Biochemist: How does a nanobody grip a patch that mixes small and greasy side chains with charged ones, where burying a charge without a partner is costly?

Structural biologist: That is the problem on this SnoaL-like protein from Kangsaoukella pontilimi. Every structure and outcome here is computed, with each mutation's effect inferred from a predicted complex rather than measured.

Biochemist: The target is MPLFFQRLAENHLAGDLNAVLACYAHPLVVYEPTGILIHKTPEDSARRLAERLISLRSGGAVAVKTRLEKTGPVLNKRQPYDVTKTYLDDRHSPVGESRLRYFCRSDTDQIRVELIEILQSFRMDIYPTASVASH

The starting nanobody, numbered sequentially, is QVQLQESGGGLVQPGGSLRLSCAASGLTVSLYIMSWYRQAPGKERELVATTLSNSDVTQYADSVKGRFTISRDNAKNTVSLQMNSLKPEDTAVYYCNLLPLLSSGPQFYWGQGTQVTVSS

Backbone model:
């Protein structure tokens, strides 16, 4: 599981959204500090991932390190994983951090994310309206 | 294969305006990020403005906010940068950058650059 989240975060930062979406199950539920969003289609998720990527690039992020903080019990065929993402600039200095809970099913050949809860958007809150704005 | 062509650079007096254009060919996806970067002599390349292909999401460097406007023509896969109230510190080579977001594997594309010189 730690390698799965590391690759997921790396693929997102690299702009390989097809690789990220291959790990998502739709409909996907996202609990944000501002409310609950439902991504009905992969295209809904792609747009949101793209908006976050613009924010990350504007903040100078070129690398990401993930840490699996906690694995919770299986509930309703989903298992929660608390993951911290630390974004680094080209000087290897931290530029942002977020903490997310991924609810994954692994009853198929691939691990699939079905629900995401944003636990801490510490550095993400610095960017949220400009980068995730619905214009 | 994606190719980018910049145009619209030149010599202009302080306070003047220029409009840069970047046309993408060979693009096979509808979701992509287009950006303008600039690099002055002896300085690092910096992000100036960025936009998402089918969205009103934009970002600007603080140094150009209120003076520069990025816009796009999705039918022609063209992005433009309207540069108003130009200052000598805007003198740089301006580069178009494109990141396709639903392609097989990530690949950044860069234009060859267009020179902007702001001089009295």
């Amino acid at each position: 599981m730690p390698l799965f989240f590391q690759r997921l975060a790396e693929n997102h930062l690299a702009g390989d959204l097809n690789a990220v979406l291959a790990c998502y199950a739709h409909p996907l539920v996202v609990y944000e500090p501002t409310g609950i969003l439902i991504h009905k289609t992969p295209e809904d998720s792609a747009r949101r991932l793209a908006e976050r990527l613009i924010s990350l690039r504007s903040g100078g992020a070129v690398a990401v390190k993930t840490r699996l903080e906690k694995t919770g019990p299986v509930l309703n065929k989903r298992q929660p994983y608390d993951v911290t993402k630390t974004y680094l600039d080209d000087r290897h200095s931290p530029v942002g951090e977020s903490r997310l809970r991924y609810f994954c099913r692994s009853d198929t050949d691939q691990i699939r994310v079905e629900l995401i809860e944003i636990l801490q958007s510490f550095r993400m809150d610095i960017y949220p309206t400009a980068s995730v704005a619905s214009h | 294969q994606v190719q980018l062509q910049e145009s619209g650079g030149g010599l202009v007096q302080p306070g003047g305006s220029l409009r840069l254009s970047c046309a993408a060919s060979g693009l096979t996806v509808s979701l992509y990020i287009m950006s303008w970067y600039r690099q002055a002599p002896g300085k690092e390349r910096e992000l100036v403005a960025t936009t998402l292909s089918n969205s009103d999401v934009t970002q600007y460097a603080d140094s150009v906010k209120g003076r520069f406007t990025i816009s796009r023509d999705n039918a022609k896969n063209t992005v433009s940068l309207q540069m108003n109230s130009l200052k000598p510190e805007d003198t740089a080579v301006y580069y178009c950058n494109l990141l396709p977001l639903l392609s097989s594997g990530p690949q950044f594309y860069w234009g060859q650059g267009t020179q902007v010189t702001v001089s009295s």

What does the binder mutation Phe108Asp do in CDR3?

Structural biologist: Predicted binding is much stronger. Phe108 only grazes the target's Arg57, whereas Asp108 forms a salt bridge with it, a natural pairing of opposite charges. The pose also shifts, bringing binder Leu99 against that arginine and Leu102 against target Ala46. This variant becomes the parent sequence.

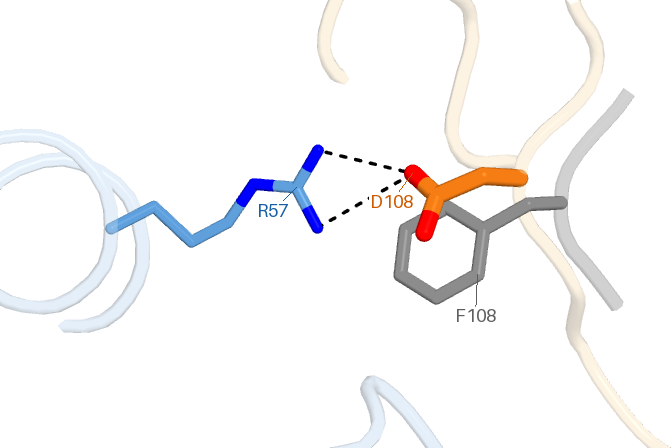
Phe108Asp beside Arg57, with the old side chain gray, the new one orange and target residues blue. In every panel, a dashed line is a polar contact in that particular model; the text goes by what most predictions agree on, which may be fewer bonds.

Biochemist: And Gln107Glu, next door?

Structural biologist: The modelled interface deteriorates sharply. Neither side chain holds a steady target contact, though binder Leu102 stops packing against target Asn18. The contacts hardly explain so large a loss.

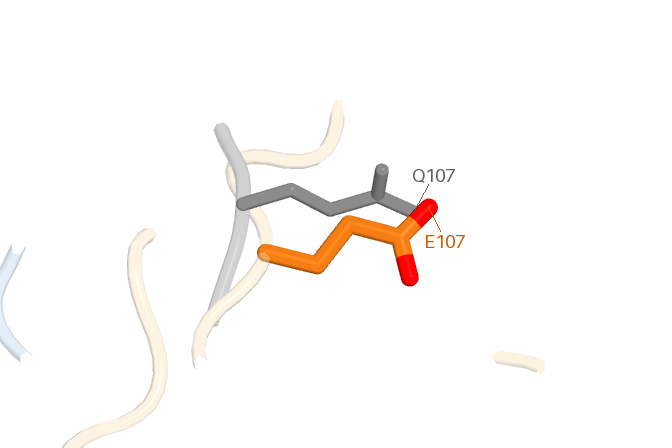
Gln107Glu, with no target residue near enough to draw.

Biochemist: What about Leu99Phe, Pro106Tyr and Asp108Ile together in CDR3?

Structural biologist: The modelled interaction gets far weaker, with no reliable pose. In the parent, Leu99 and Asp108 engage target Arg57, and Pro106 rests on target Gly15 and Asp16. Isoleucine cannot keep the salt bridge, but the mutations share any blame.

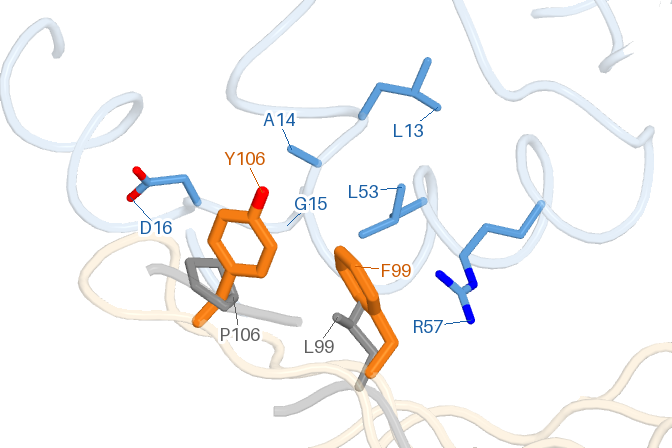
Leu99Phe and Pro106Tyr laid onto the parent's pose, near target Gly15, Asp16 and Arg57.

Biochemist: Leu99Ile alone?

Structural biologist: Predicted binding is much weaker, and the binder cannot be placed confidently. Isoleucine is just as greasy but branches closer to the backbone, so leucine's fit against target Arg57 may depend on shape.

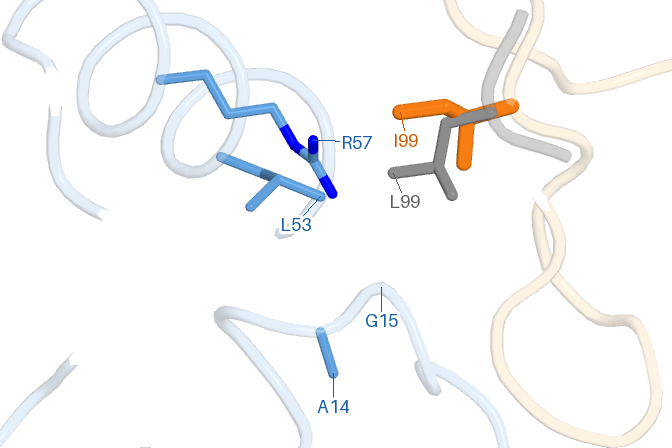
Leu99Ile near target Ala14, Gly15, Leu53 and Arg57.

Biochemist: Leu31Phe and Tyr32Asn in CDR1, with Gly105Arg in CDR3?

Structural biologist: The modelled interface improves. Leu31 touches target Ala46, while Phe31 covers Ala50 too, and small alanines plausibly leave room for a ring. Positions 32 and 105 have no steady partner before or after, and a few contacts elsewhere lapse, including binder Leu101's with Ala50. No mutation earns the credit alone, and all three enter the parent sequence.

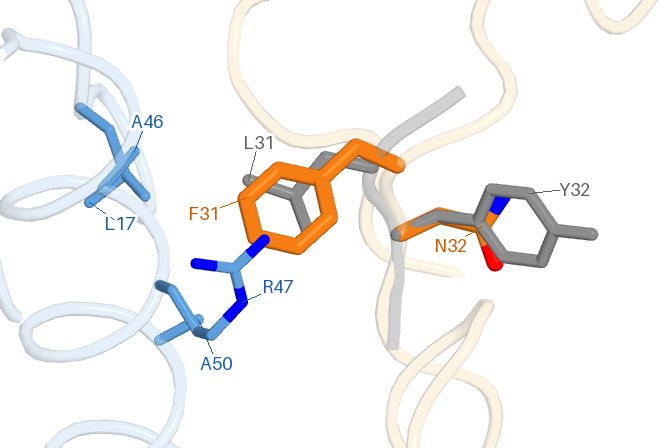
Leu31Phe and Tyr32Asn near target Ala46, Arg47 and Ala50.

Biochemist: How does Leu101Ser fare in CDR3?

Structural biologist: The modelled interaction gets much weaker. Like leucine, serine touches target Leu17, and it even has a backbone hydrogen bond there. I infer that a small polar side chain fills this hydrophobic spot poorly.

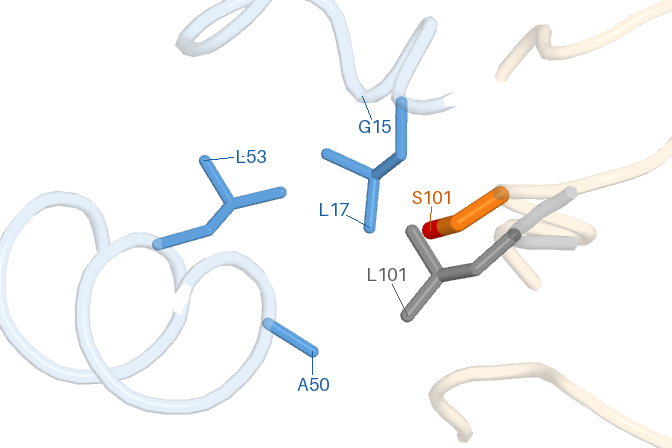
Leu101Ser among target Gly15, Leu17, Ala50 and Leu53.

Biochemist: Leu52Tyr in CDR2, plus Leu99Val and Pro100Phe in CDR3?

Structural biologist: The modelled interface deteriorates badly, and no dependable pose emerges. The parent's Leu52 meets target Ala50, Leu99 meets Arg57, and Pro100 skims Gly15. Two new rings could crowd the site, and valine branches early like isoleucine, but these effects are inseparable.

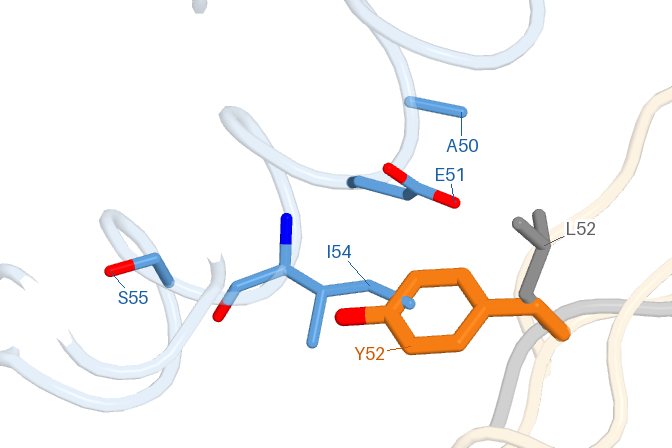
Leu52Tyr laid onto the parent's pose, near target Ala50, Glu51 and Ile54.

Biochemist: Asn97Ser, Leu99Phe and Asp108Glu, all in CDR3?

Structural biologist: Predicted binding is essentially unchanged. Ser97 gives up asparagine's hydrogen bond to target Arg57, and Phe99 lies against target Gly15 instead of that arginine. Glu108 keeps the salt bridge, suggesting either acid can serve. The parent sequence stays.

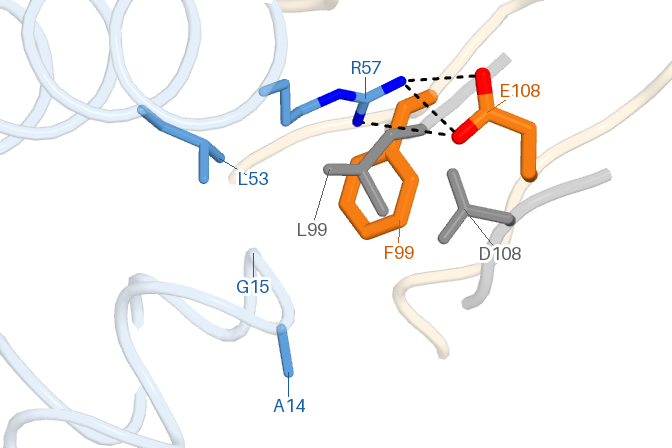
Leu99Phe and Asp108Glu near target Gly15 and Arg57.

Biochemist: Pro106Ile by itself?

Structural biologist: The modelled interaction gets far weaker. Isoleucine retains proline's contact with target Asp16 and adds Gly15, so lost contact is no explanation. Proline's ring may hold CDR3 in a useful shape.

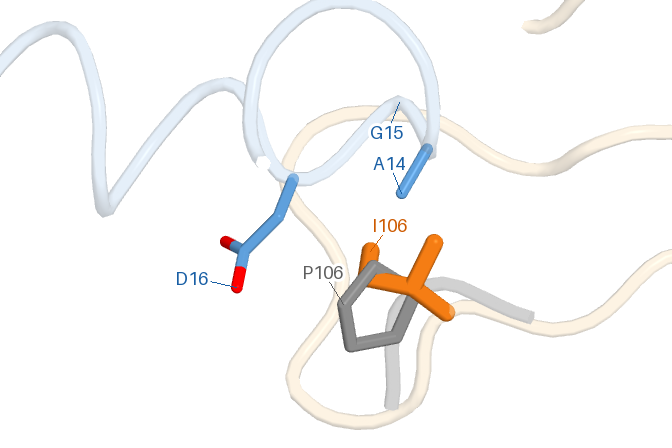
Pro106Ile beside target Ala14, Gly15 and Asp16.

Biochemist: Thr50Asn in CDR2, with Leu101Arg and Asp108Tyr?

Structural biologist: Predicted binding is far weaker, and the pose becomes uncertain. Thr50 only brushes target Ile54 and Ser58 in the parent. The other mutations put a charge where leucine meets target Leu17 and remove Arg57's acidic partner, and either could hurt.

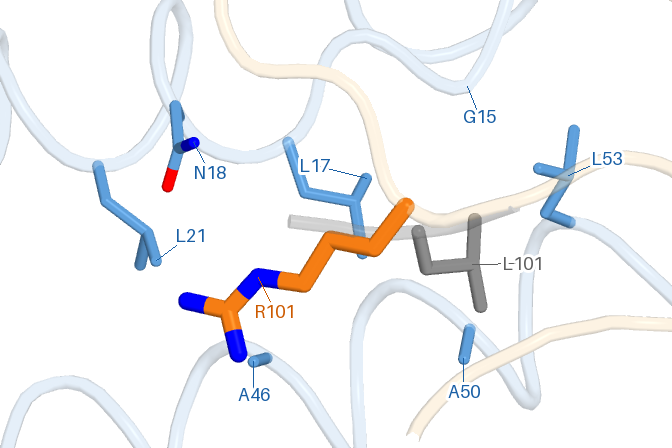
Leu101Arg laid onto the parent's pose, near target Leu17, Leu21 and Leu53.

Biochemist: Phe31Leu, Pro106Asp and Asp108Leu?

Structural biologist: The modelled interface deteriorates greatly. Leu31 keeps target Ala46 but loses Ala50, Asp106 sits against the like-charged target Asp16, and Leu108 scarcely reaches Arg57. Binder Leu102 also loses its backbone hydrogen bond to target Asn18. Several of these could contribute.

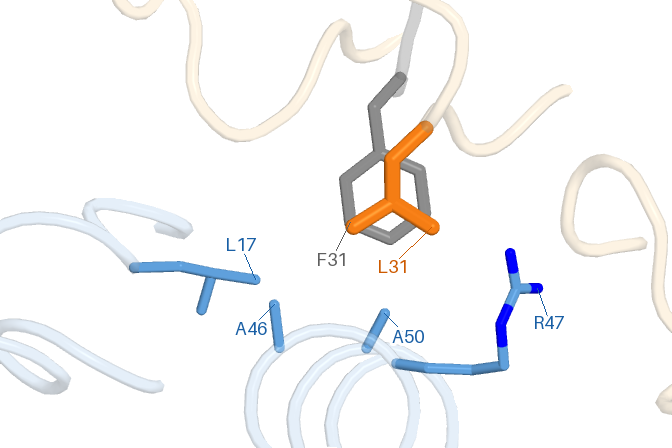
Phe31Leu near target Ala46, Arg47 and Ala50.

Biochemist: What happens with Leu101Tyr?

Structural biologist: Predicted binding is weaker. Tyrosine keeps target Leu17 and reaches Ala46 and Ala50, but binder Phe31 loses both alanines and Leu99 leaves target Arg57. The larger ring seems to displace its neighbours.

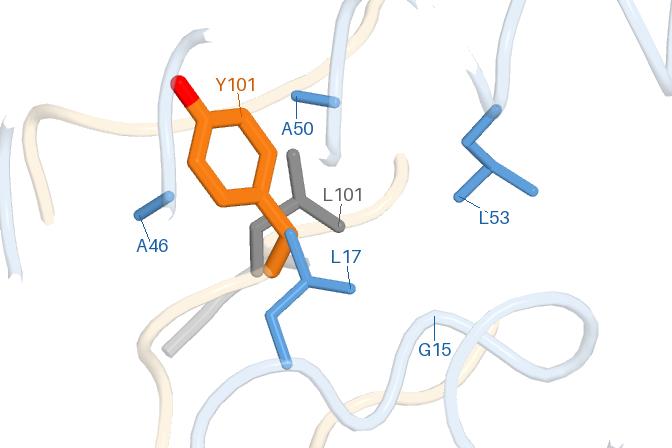
Leu101Tyr among target Leu17, Ala46, Ala50 and Leu53.

Biochemist: Val57Phe in CDR2, with Leu102Thr and Pro106Tyr in CDR3?

Structural biologist: The modelled interaction gets much weaker. Phe57 adds target Ile54 to valine's contact with Glu51, and Tyr106 trades target Asp16 for Ala14. Leu102 nestles against target Leu17, Asn18 and Ala46, with a backbone hydrogen bond to Asn18, whereas threonine merely grazes Asn18. That loss may matter, as may removing the proline.

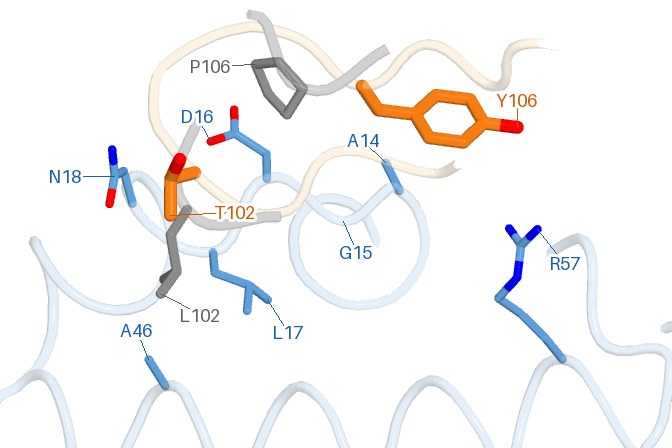
Leu102Thr and Pro106Tyr near target Ala14, Asp16, Leu17, Asn18 and Ala46.

Biochemist: Phe31Val, with Val57Ile and Gln59Leu in CDR2?

Structural biologist: The modelled interface deteriorates. Val31 loses both target alanines, while Ile57 keeps target Glu51 and adds Ile54. Leu59 keeps Ile54 and adds target Ser58, but cannot make glutamine's hydrogen bond to target Asp125. The extra greasy contact apparently fails to compensate.

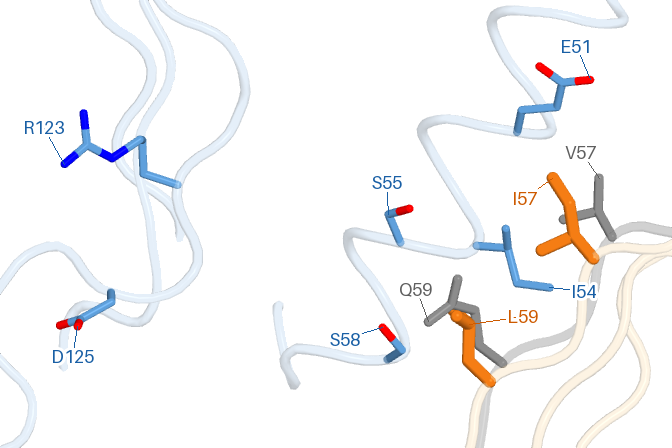
Gln59Leu and Val57Ile near target Glu51, Ile54, Ser58 and Asp125.

Biochemist: Phe31Asp, Val57Tyr and Pro106Val?

Structural biologist: Predicted binding is much weaker. Asp31 abandons the alanines, a poor match for a charge. Tyr57 adds target Ile54 and Val106 adds target Gly15, but binder Ile33 and Leu99 lose target Leu53 and Arg57, respectively. No single cause is isolated.

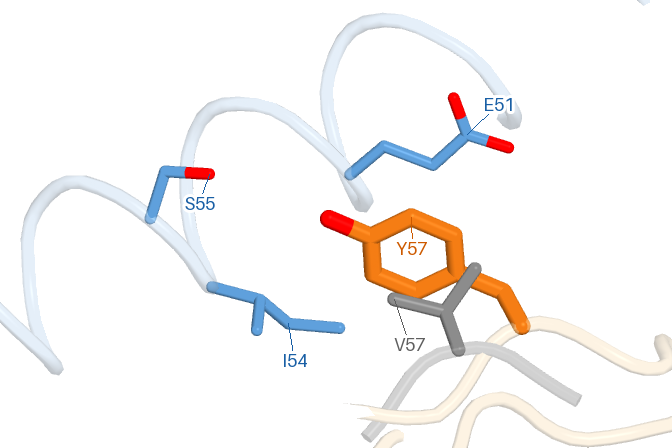
Val57Tyr beside target Glu51, Ile54 and Ser55.

Biochemist: Asn32Tyr in CDR1, with Ser103Pro and Arg105Gly in CDR3?

Structural biologist: The modelled interaction gets far weaker, leaving no trustworthy pose. Of the parent's three residues, only Ser103 even brushes the target, at Asn18. Tyr32 and Gly105 are compatible with a pose in earlier designs, so proline distorting the loop is a suspect, though unproven.

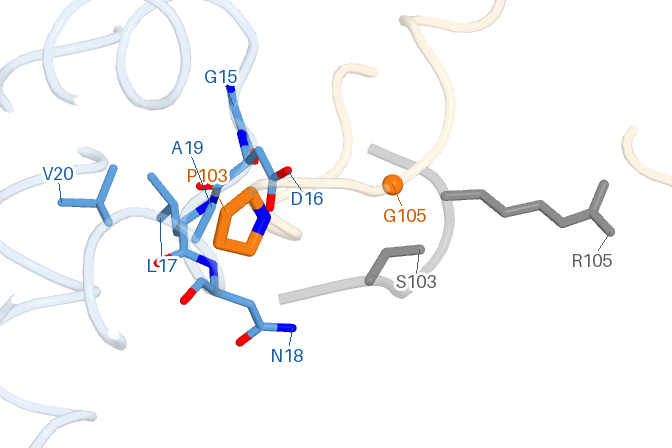
Ser103Pro and Arg105Gly laid onto the parent's pose, near target Asp16, Leu17 and Asn18.

Biochemist: And Leu99Tyr?

Structural biologist: The modelled interface deteriorates steeply. Tyrosine leaves target Arg57 to touch Gly15 and hydrogen-bond to the backbone of Ala14. Meanwhile binder Asp108 loses its salt bridge and Pro106 loses target Asp16. Since Phe99 is tolerated in one combination that keeps the bridge, these knock-on losses may matter more than ring size.

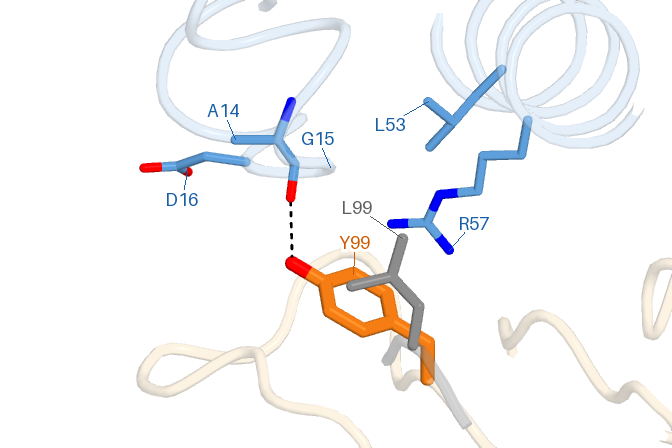
Leu99Tyr near target Ala14, Gly15, Asp16 and Arg57.

Biochemist: Which design comes out best?

Structural biologist: The one carrying Leu31Phe, Tyr32Asn, Gly105Arg and Phe108Asp. Its modelled interface is confident, and its predicted binding is far stronger than at the start.

Its sequence is QVQLQESGGGLVQPGGSLRLSCAASGLTVSFNIMSWYRQAPGKERELVATTLSNSDVTQYADSVKGRFTISRDNAKNTVSLQMNSLKPEDTAVYYCNLLPLLSSRPQDYWGQGTQVTVSS

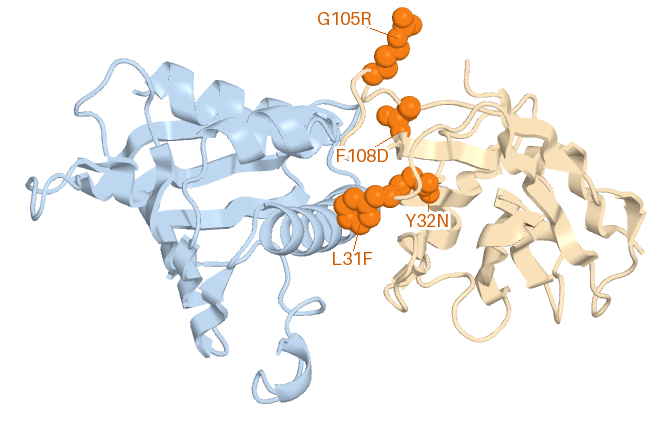
The final complex, target pale blue and binder pale orange, with side chains that differ from the start as orange spheres.

Biochemist: So what does this target want from a binder?

Structural biologist: The predictions favor an acid at binder position 108 facing target Arg57, flanked by Leu99 and Asn97, although those two can change in combination. They favor leucine at 101 against target Leu17, and proline at 106 beside target Asp16. With less direct evidence, they support Phe31 over the target's Ala46 and Ala50, Leu102 at Asn18, and Gln59 at Asp125. They disfavor isoleucine or tyrosine at 99, serine or tyrosine at 101, glutamate at 107, and probably an acid beside target Asp16. Above all, they discourage gaining a contact by dislodging existing ones.